# Mutating an antibody Fv against a bacterial DUF4926 protein

The starting design is an antibody Fv whose heavy chain (HC) lies across the strands of a bacterial DUF4926 domain-containing protein, while its light chain (LC) reaches toward a short helix. All structures and outcomes described here are computed predictions, untested by experiment.

Target sequence: MKLLDVVALTEDLPESGLHRGQVGTIVEAYEPGVFEVEFSDLTGKAYAIETLNASQLMTLYHQPIGEKTLLV

Starting design: VH: QVQLQQSGDDLVKPGASVKLSCKASGYTFTKNRMDWIKQRPGQGLEWIGRILTKSGRTYYNEIFKGKATLTVDISSSTAYIQLSSLSSEDSAVYFCARQRPGRTYYDYWGQGTSVTVSS VL: DIQMTQSPASLSASVGETVTITCRTSGDIYTSLAWYQQKQGKSPQLLVYNINNLADGVPSRFSGSGSVTQYTLKISSLQPEDFGNYYCQHDFRTQTTFGGGTKVEIK

Numbering is sequential along each chain, and residues without an HC or LC label belong to the target.

Three target glutamates have polar partners: E28 hydrogen-bonds to HC K54 and HC S55, E36 pairs with HC R33, and E38 meets HC R57 and HC Y59. HC L52 rests against I49, and HC P101 against target Y30 and T51. LC Y30 and LC F92 cover the helix at P14 to S16, while LC R93 and LC T94 extend the interface to A48.

## HC Y59T/LC T94L

HC Y59 hydrogen-bonds to E38 and lies against E38, A46 and I49, while LC T94 touches A48 and I49. With threonine and leucine in their places, the variant scores level with the start, which remains the running best.

HC T59 has no lasting contact, but LC L94 spreads across A46 to I49. A loss at one site may offset a gain at the other.

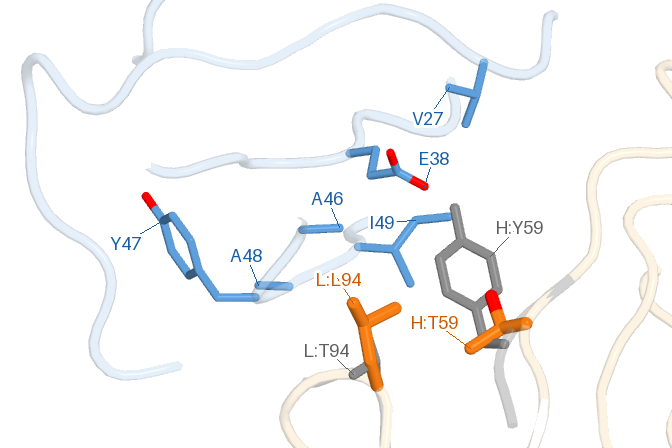
LC T94L and HC Y59T, with old side chains in gray, new ones in orange, and target V27, E38 and A46 to I49 in blue. Here and below, any dashes link polar atoms that lie close in one sampled model; the text goes by what most predictions agree on, which may be fewer bonds.

## HC R57L/HC Y59H

Both partners of E38 change: HC R57, which forms a salt bridge to it and also touches V27, and the hydrogen-bonding HC Y59. The variant is a poorer predicted binder.

Its placement is too uncertain to assign contacts. Leucine cannot pair with a carboxylate and histidine is shorter than tyrosine, so E38 may be left unsatisfied.

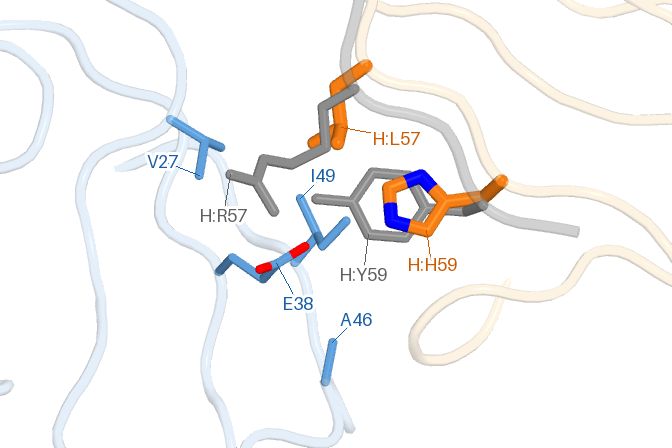
HC R57L and HC Y59H beside target V27, E38, A46 and I49.

## HC S55D/LC F92I

Aspartate replaces HC S55, which hydrogen-bonds to E28 through backbone and side chain, and isoleucine replaces LC F92, which rests on S16. The predicted loss is large.

No reliable binding arrangement emerges. Repulsion between the aspartate and E28 is plausible, though losing the aromatic ring could also contribute.

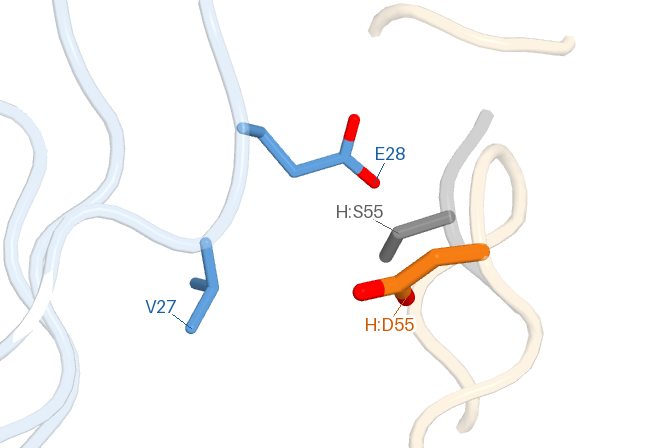
HC S55D with target V27 and E28.

## HC K54N/LC R93V

HC K54 lies against E28 and bonds to it through its backbone. LC R93 hydrogen-bonds to the backbone of S16 and G17 and touches A48. Substituting asparagine and valine is predicted to diminish binding.

HC N54 keeps the backbone bond and adds another to E28, whereas LC V93 only grazes Y47 and A48. The missing arginine bonds are the likelier cause, although the pair does not separate the effects.

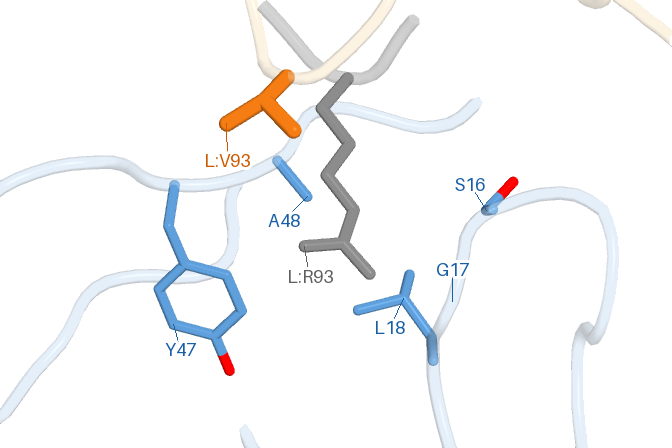
LC R93V among target S16 to L18, Y47 and A48.

## LC T31S

LC T31, in marginal contact with E15, becomes serine. Predicted binding is essentially unchanged, and the mutation is not kept.

Serine is equally peripheral, suggesting that threonine's methyl group does little here.

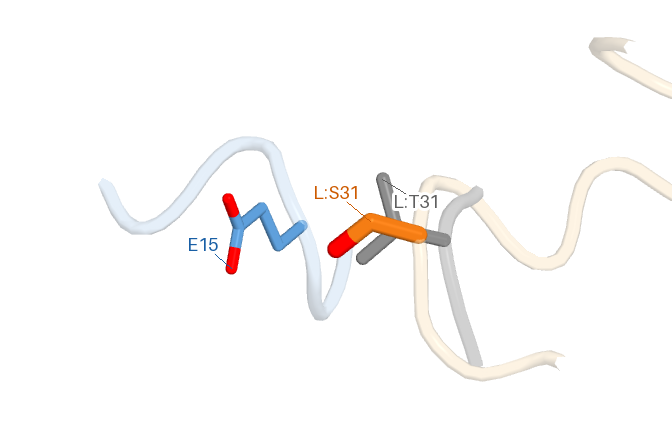
LC T31S next to target E15.

## HC L52K/HC G102D

Charges replace HC L52, which touches I49, and HC G102, whose backbone hydrogen-bonds to T51. This variant scores far below the running best.

The complex cannot be modelled with confidence. Lysine may bury a charge in a nonpolar contact, and aspartate may crowd or distort the glycine's loop; either could be responsible.

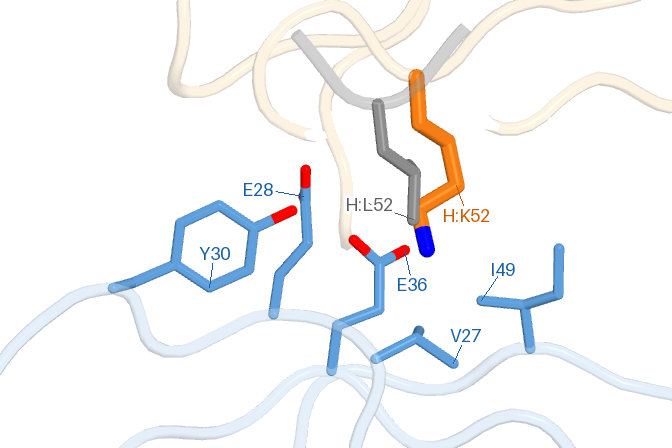
HC L52K with target V27, E28, Y30, E36 and I49.

## LC Y30L

Leucine replaces LC Y30, whose ring sits against P14 and E15. The predicted effect is neutral, so the starting design stays the running best.

LC L30 contacts E15 and S16, and HC S55 settles against E28. The helix apparently does not require an aromatic partner at this position.

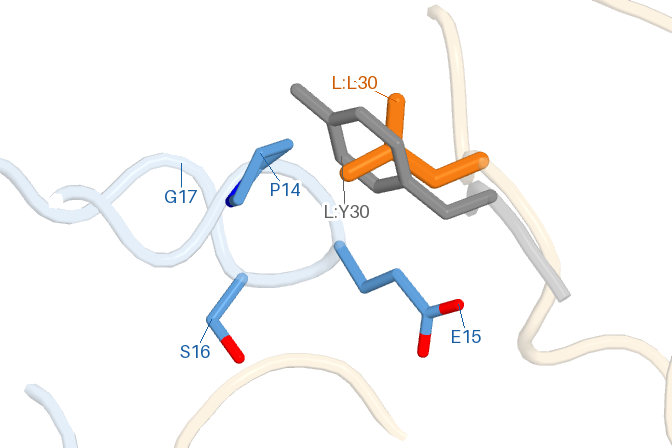
LC Y30L alongside target P14 to G17.

## HC L52S

HC L52, the neighbor of I49, now changes alone, to serine. The result is a much poorer predicted binder.

Its position on the target is unresolved. Because serine adds neither charge nor bulk, the likely explanation is loss of the leucine's hydrophobic packing.

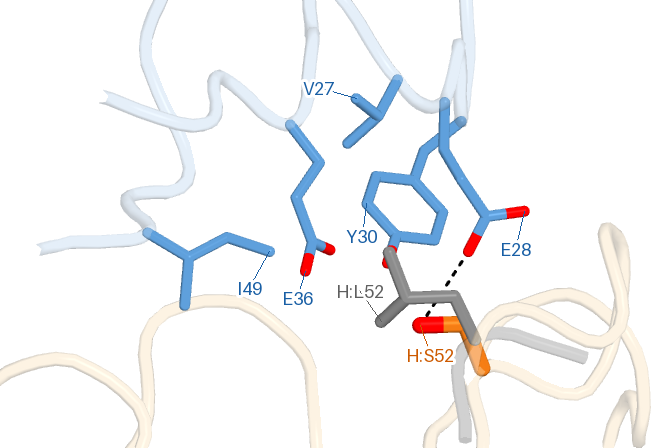
HC L52S amid target V27, E28, Y30, E36 and I49.

## HC S55K/LC R93L

Lysine replaces HC S55, a hydrogen-bond partner of E28, and leucine replaces LC R93, which holds the backbone of S16 and G17. Together they have a negative predicted effect.

There is no dependable geometry to inspect. Lysine might complement E28 in charge yet be too long for the site, and a leucine side chain cannot make the arginine's hydrogen bonds.

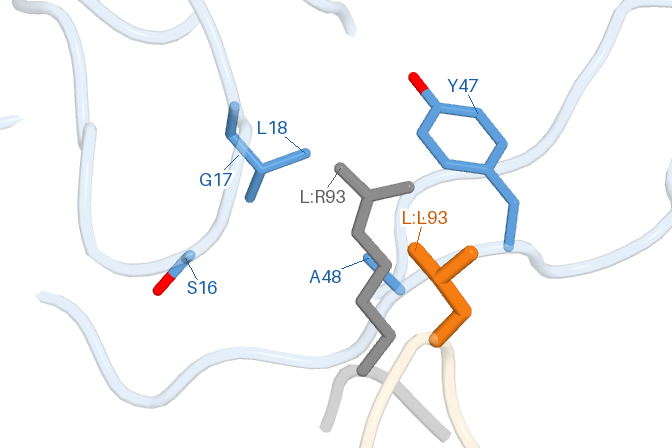
LC R93L near target S16 to L18, Y47 and A48.

## HC T30L/HC R57Y

HC T30, which just brushes target Y30, becomes leucine, and HC R57, the salt-bridge partner of E38, becomes tyrosine. The variant scores below the running best.

HC L30 stays marginal, while HC Y57 still touches V27 and offers E38 a neutral hydrogen bond. HC K31 gains a salt bridge to E31, but light-chain contacts with P14, S16 and A48 are lost. Those losses and the missing charge at E38 may outweigh the gains.

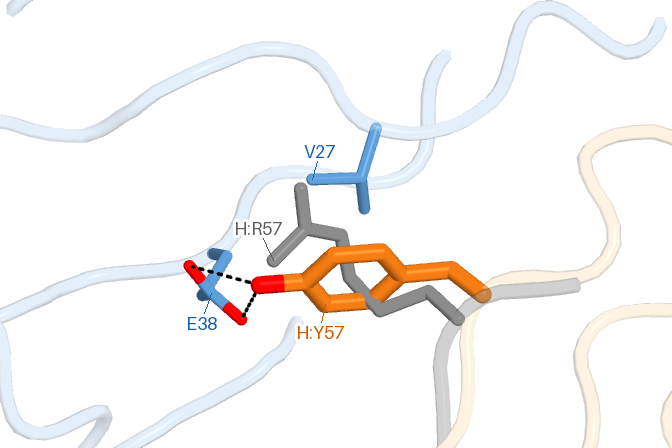
HC R57Y facing target V27 and E38.

## LC T94I

LC T94, lying against A48 and I49, becomes isoleucine. The mutation is predicted to boost binding, and this variant becomes the running best.

LC I94 covers the whole stretch from A46 to I49. It keeps threonine's branched shape but exchanges the hydroxyl for a larger hydrocarbon group, which probably suits this mostly nonpolar patch.

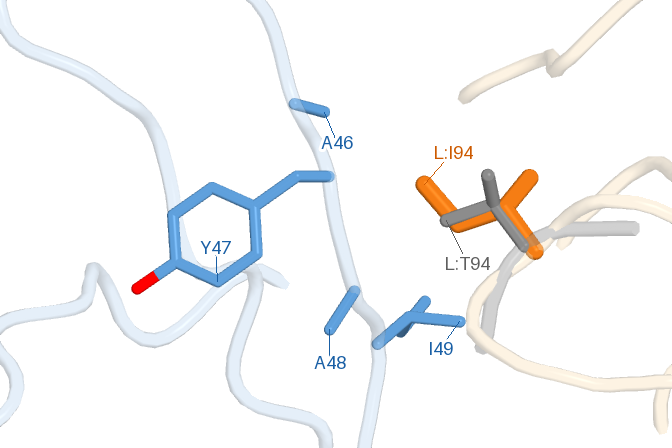
LC T94I with target A46 to I49.

## HC L52A/LC Y30A

In the new running best, HC L52 touches E28, and LC Y30 spans E15 to G17. Trimming both to alanine brings a large predicted loss.

The Fv has no well-defined placement. The earlier serine result suggests that shrinking HC L52 could be enough, but LC Y30A may add to the cost.

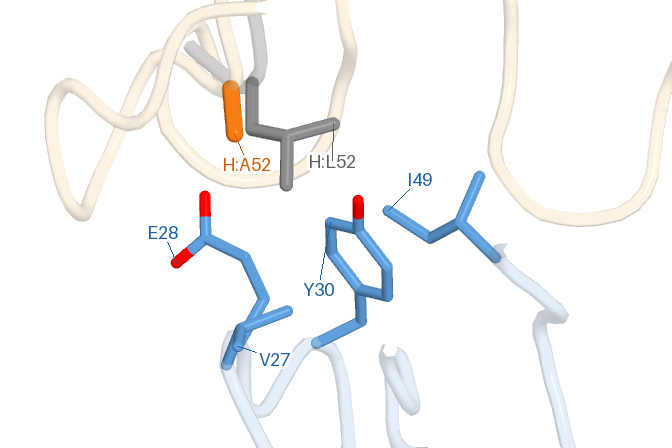
HC L52A beside target V27, E28, Y30 and I49.

## LC R93F

Phenylalanine replaces LC R93, which bonds to the backbone of S16 and G17 and rests on A48. The variant is a poorer predicted binder than the running best.

The ring reaches Y47, but both hydrogen bonds disappear. This single mutation suggests that aromatic packing cannot replace arginine's ability to donate bonds to backbone carbonyls.

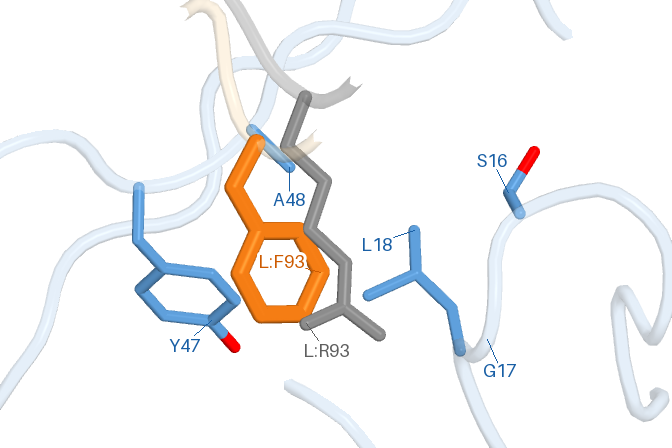
LC R93F with target S16 to L18, Y47 and A48.

## HC K54G

HC K54 here touches E28, bonds to it through its own backbone, and also hydrogen-bonds to the backbone of A29. With glycine instead, the variant scores above the running best and replaces it, carrying LC T94I along.

HC G54 hardly meets E28, but HC K31 now lies against target Y30 and bonds to its backbone, and LC T31 bonds to E15. The local contacts do not explain the gain; glycine's flexibility may let the Fv seat better elsewhere.

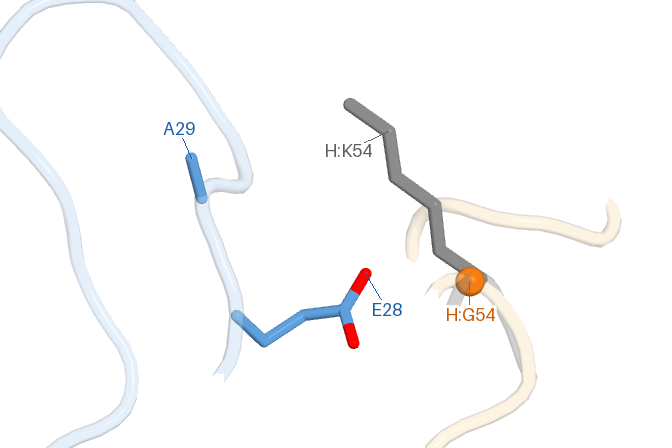
HC K54G near target E28 and A29.

## LC I94L

LC I94, covering A46 to I49, changes to its isomer leucine. The two designs score about equally, and isoleucine stays.

Leucine covers the same residues, with some reshuffling of contacts around the helix. Hydrophobic bulk seems to matter more here than the position of the branch.

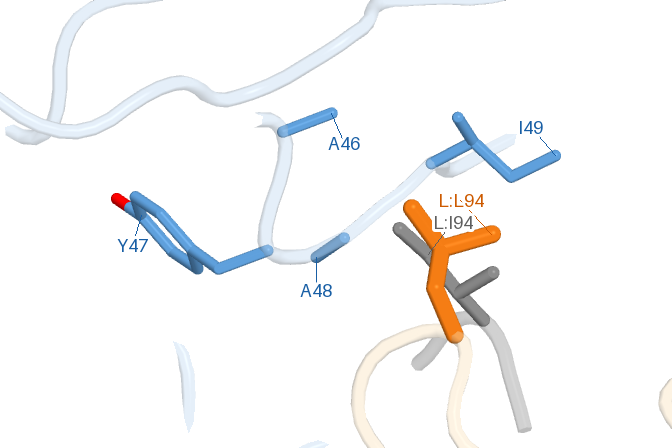
LC I94L alongside target A46 to I49.

## LC Y30R/LC Q95P

Arginine replaces LC Y30, now against P14 and E15, and proline replaces LC Q95, which has no persistent target contact. The pair gives a predicted gain, and both mutations join the running best.

LC R30 hydrogen-bonds to the backbone of P14 and lies against E15. LC P95 stays off the target, but LC I94 gains a backbone-to-backbone bond with Y47, and LC R93 shifts its packing from A48 to Y47. Arginine may suit the acidic helix while proline stiffens its own loop, but neither can be credited alone.

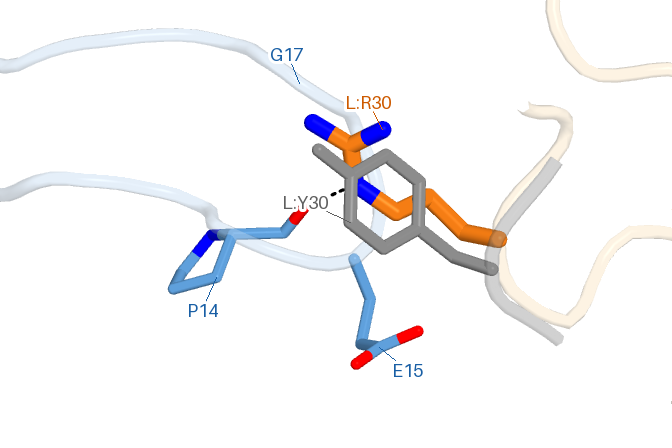
LC Y30R with target P14, E15 and G17, the old binder overlaid on the new pose.

## HC G54A/LC R93Y

HC G54, scarcely touching E28, becomes alanine. LC R93, bonded to S16 and G17 and resting on Y47, becomes tyrosine. The predicted effect is strongly negative.

HC A54 regains packing and a backbone bond with E28, but HC K31 and HC S55 lose their bonds to the target backbone. LC Y93 retains only the Y47 contact. This resembles the phenylalanine result, possibly compounded by the loss of glycine's flexibility.

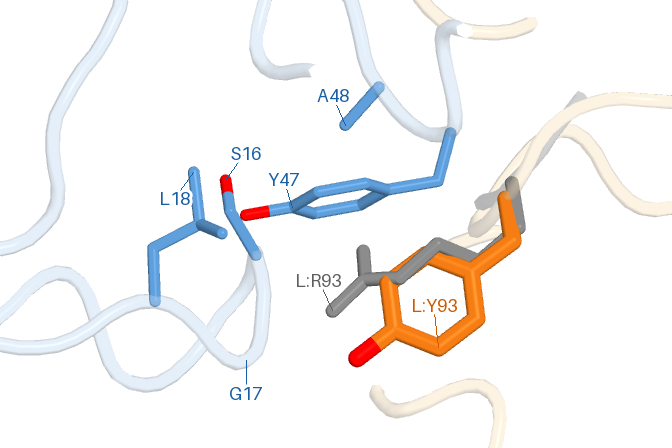
LC R93Y among target S16 to L18, Y47 and A48.

## HC L52T

Threonine replaces HC L52, which in the running best lies against V27. The mutation is predicted to diminish binding.

HC T52 only skims V27, E28, Y30 and E36 of the target. Shorter and more polar than leucine, it probably leaves this space underfilled.

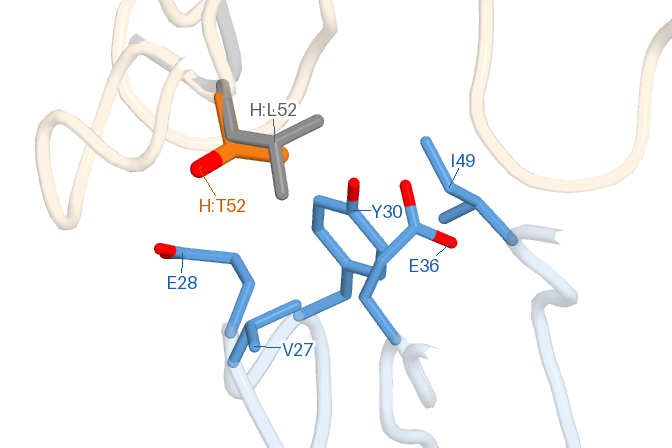
HC L52T with target V27, E28, Y30, E36 and I49.

## The design carrying HC K54G/LC Y30R/LC T94I/LC Q95P

The overall best design combines these four mutations. It scores far above the start, and its interface is predicted with confidence.

Final design: VH: QVQLQQSGDDLVKPGASVKLSCKASGYTFTKNRMDWIKQRPGQGLEWIGRILTGSGRTYYNEIFKGKATLTVDISSSTAYIQLSSLSSEDSAVYFCARQRPGRTYYDYWGQGTSVTVSS VL: DIQMTQSPASLSASVGETVTITCRTSGDIRTSLAWYQQKQGKSPQLLVYNINNLADGVPSRFSGSGSVTQYTLKISSLQPEDFGNYYCQHDFRIPTTFGGGTKVEIK

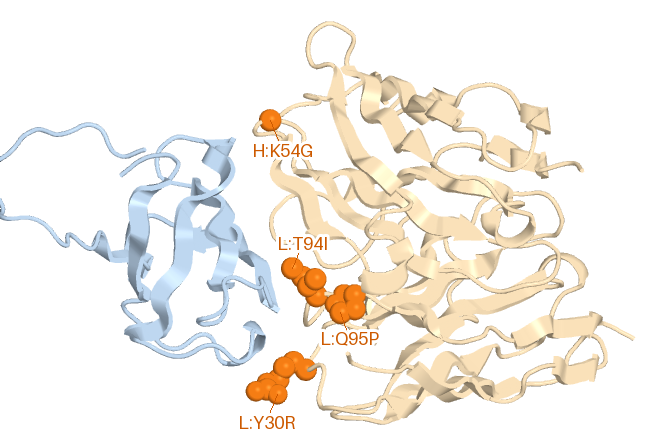
The whole final complex, with the target in pale blue, the binder in pale orange, and side chains that differ from the start as orange spheres.

## What the target wants from a binder

The predictions favor matched polar partners for the target's glutamates: HC S55 at E28, and HC R57 with HC Y59 at E38, although these positions change only in double variants. HC R33 bridges to E36, and HC K31 and HC P101 cover target Y30, but none of the three is varied. HC G102 adds a backbone bond to T51.

Single mutations give the clearest preferences: leucine at HC 52 for packing, arginine at LC 93 for the backbone of S16 and G17, isoleucine or leucine at LC 94 for the patch around A48, and glycine over lysine at HC 54. LC 30 is more tolerant, and arginine there is favored together with proline at LC 95.

The predictions argue against small or polar residues at HC 52 and aliphatic or aromatic ones at LC 93. More tentatively, they disfavor removing the charge at HC 57 or adding one at HC 52, HC 55 or HC 102.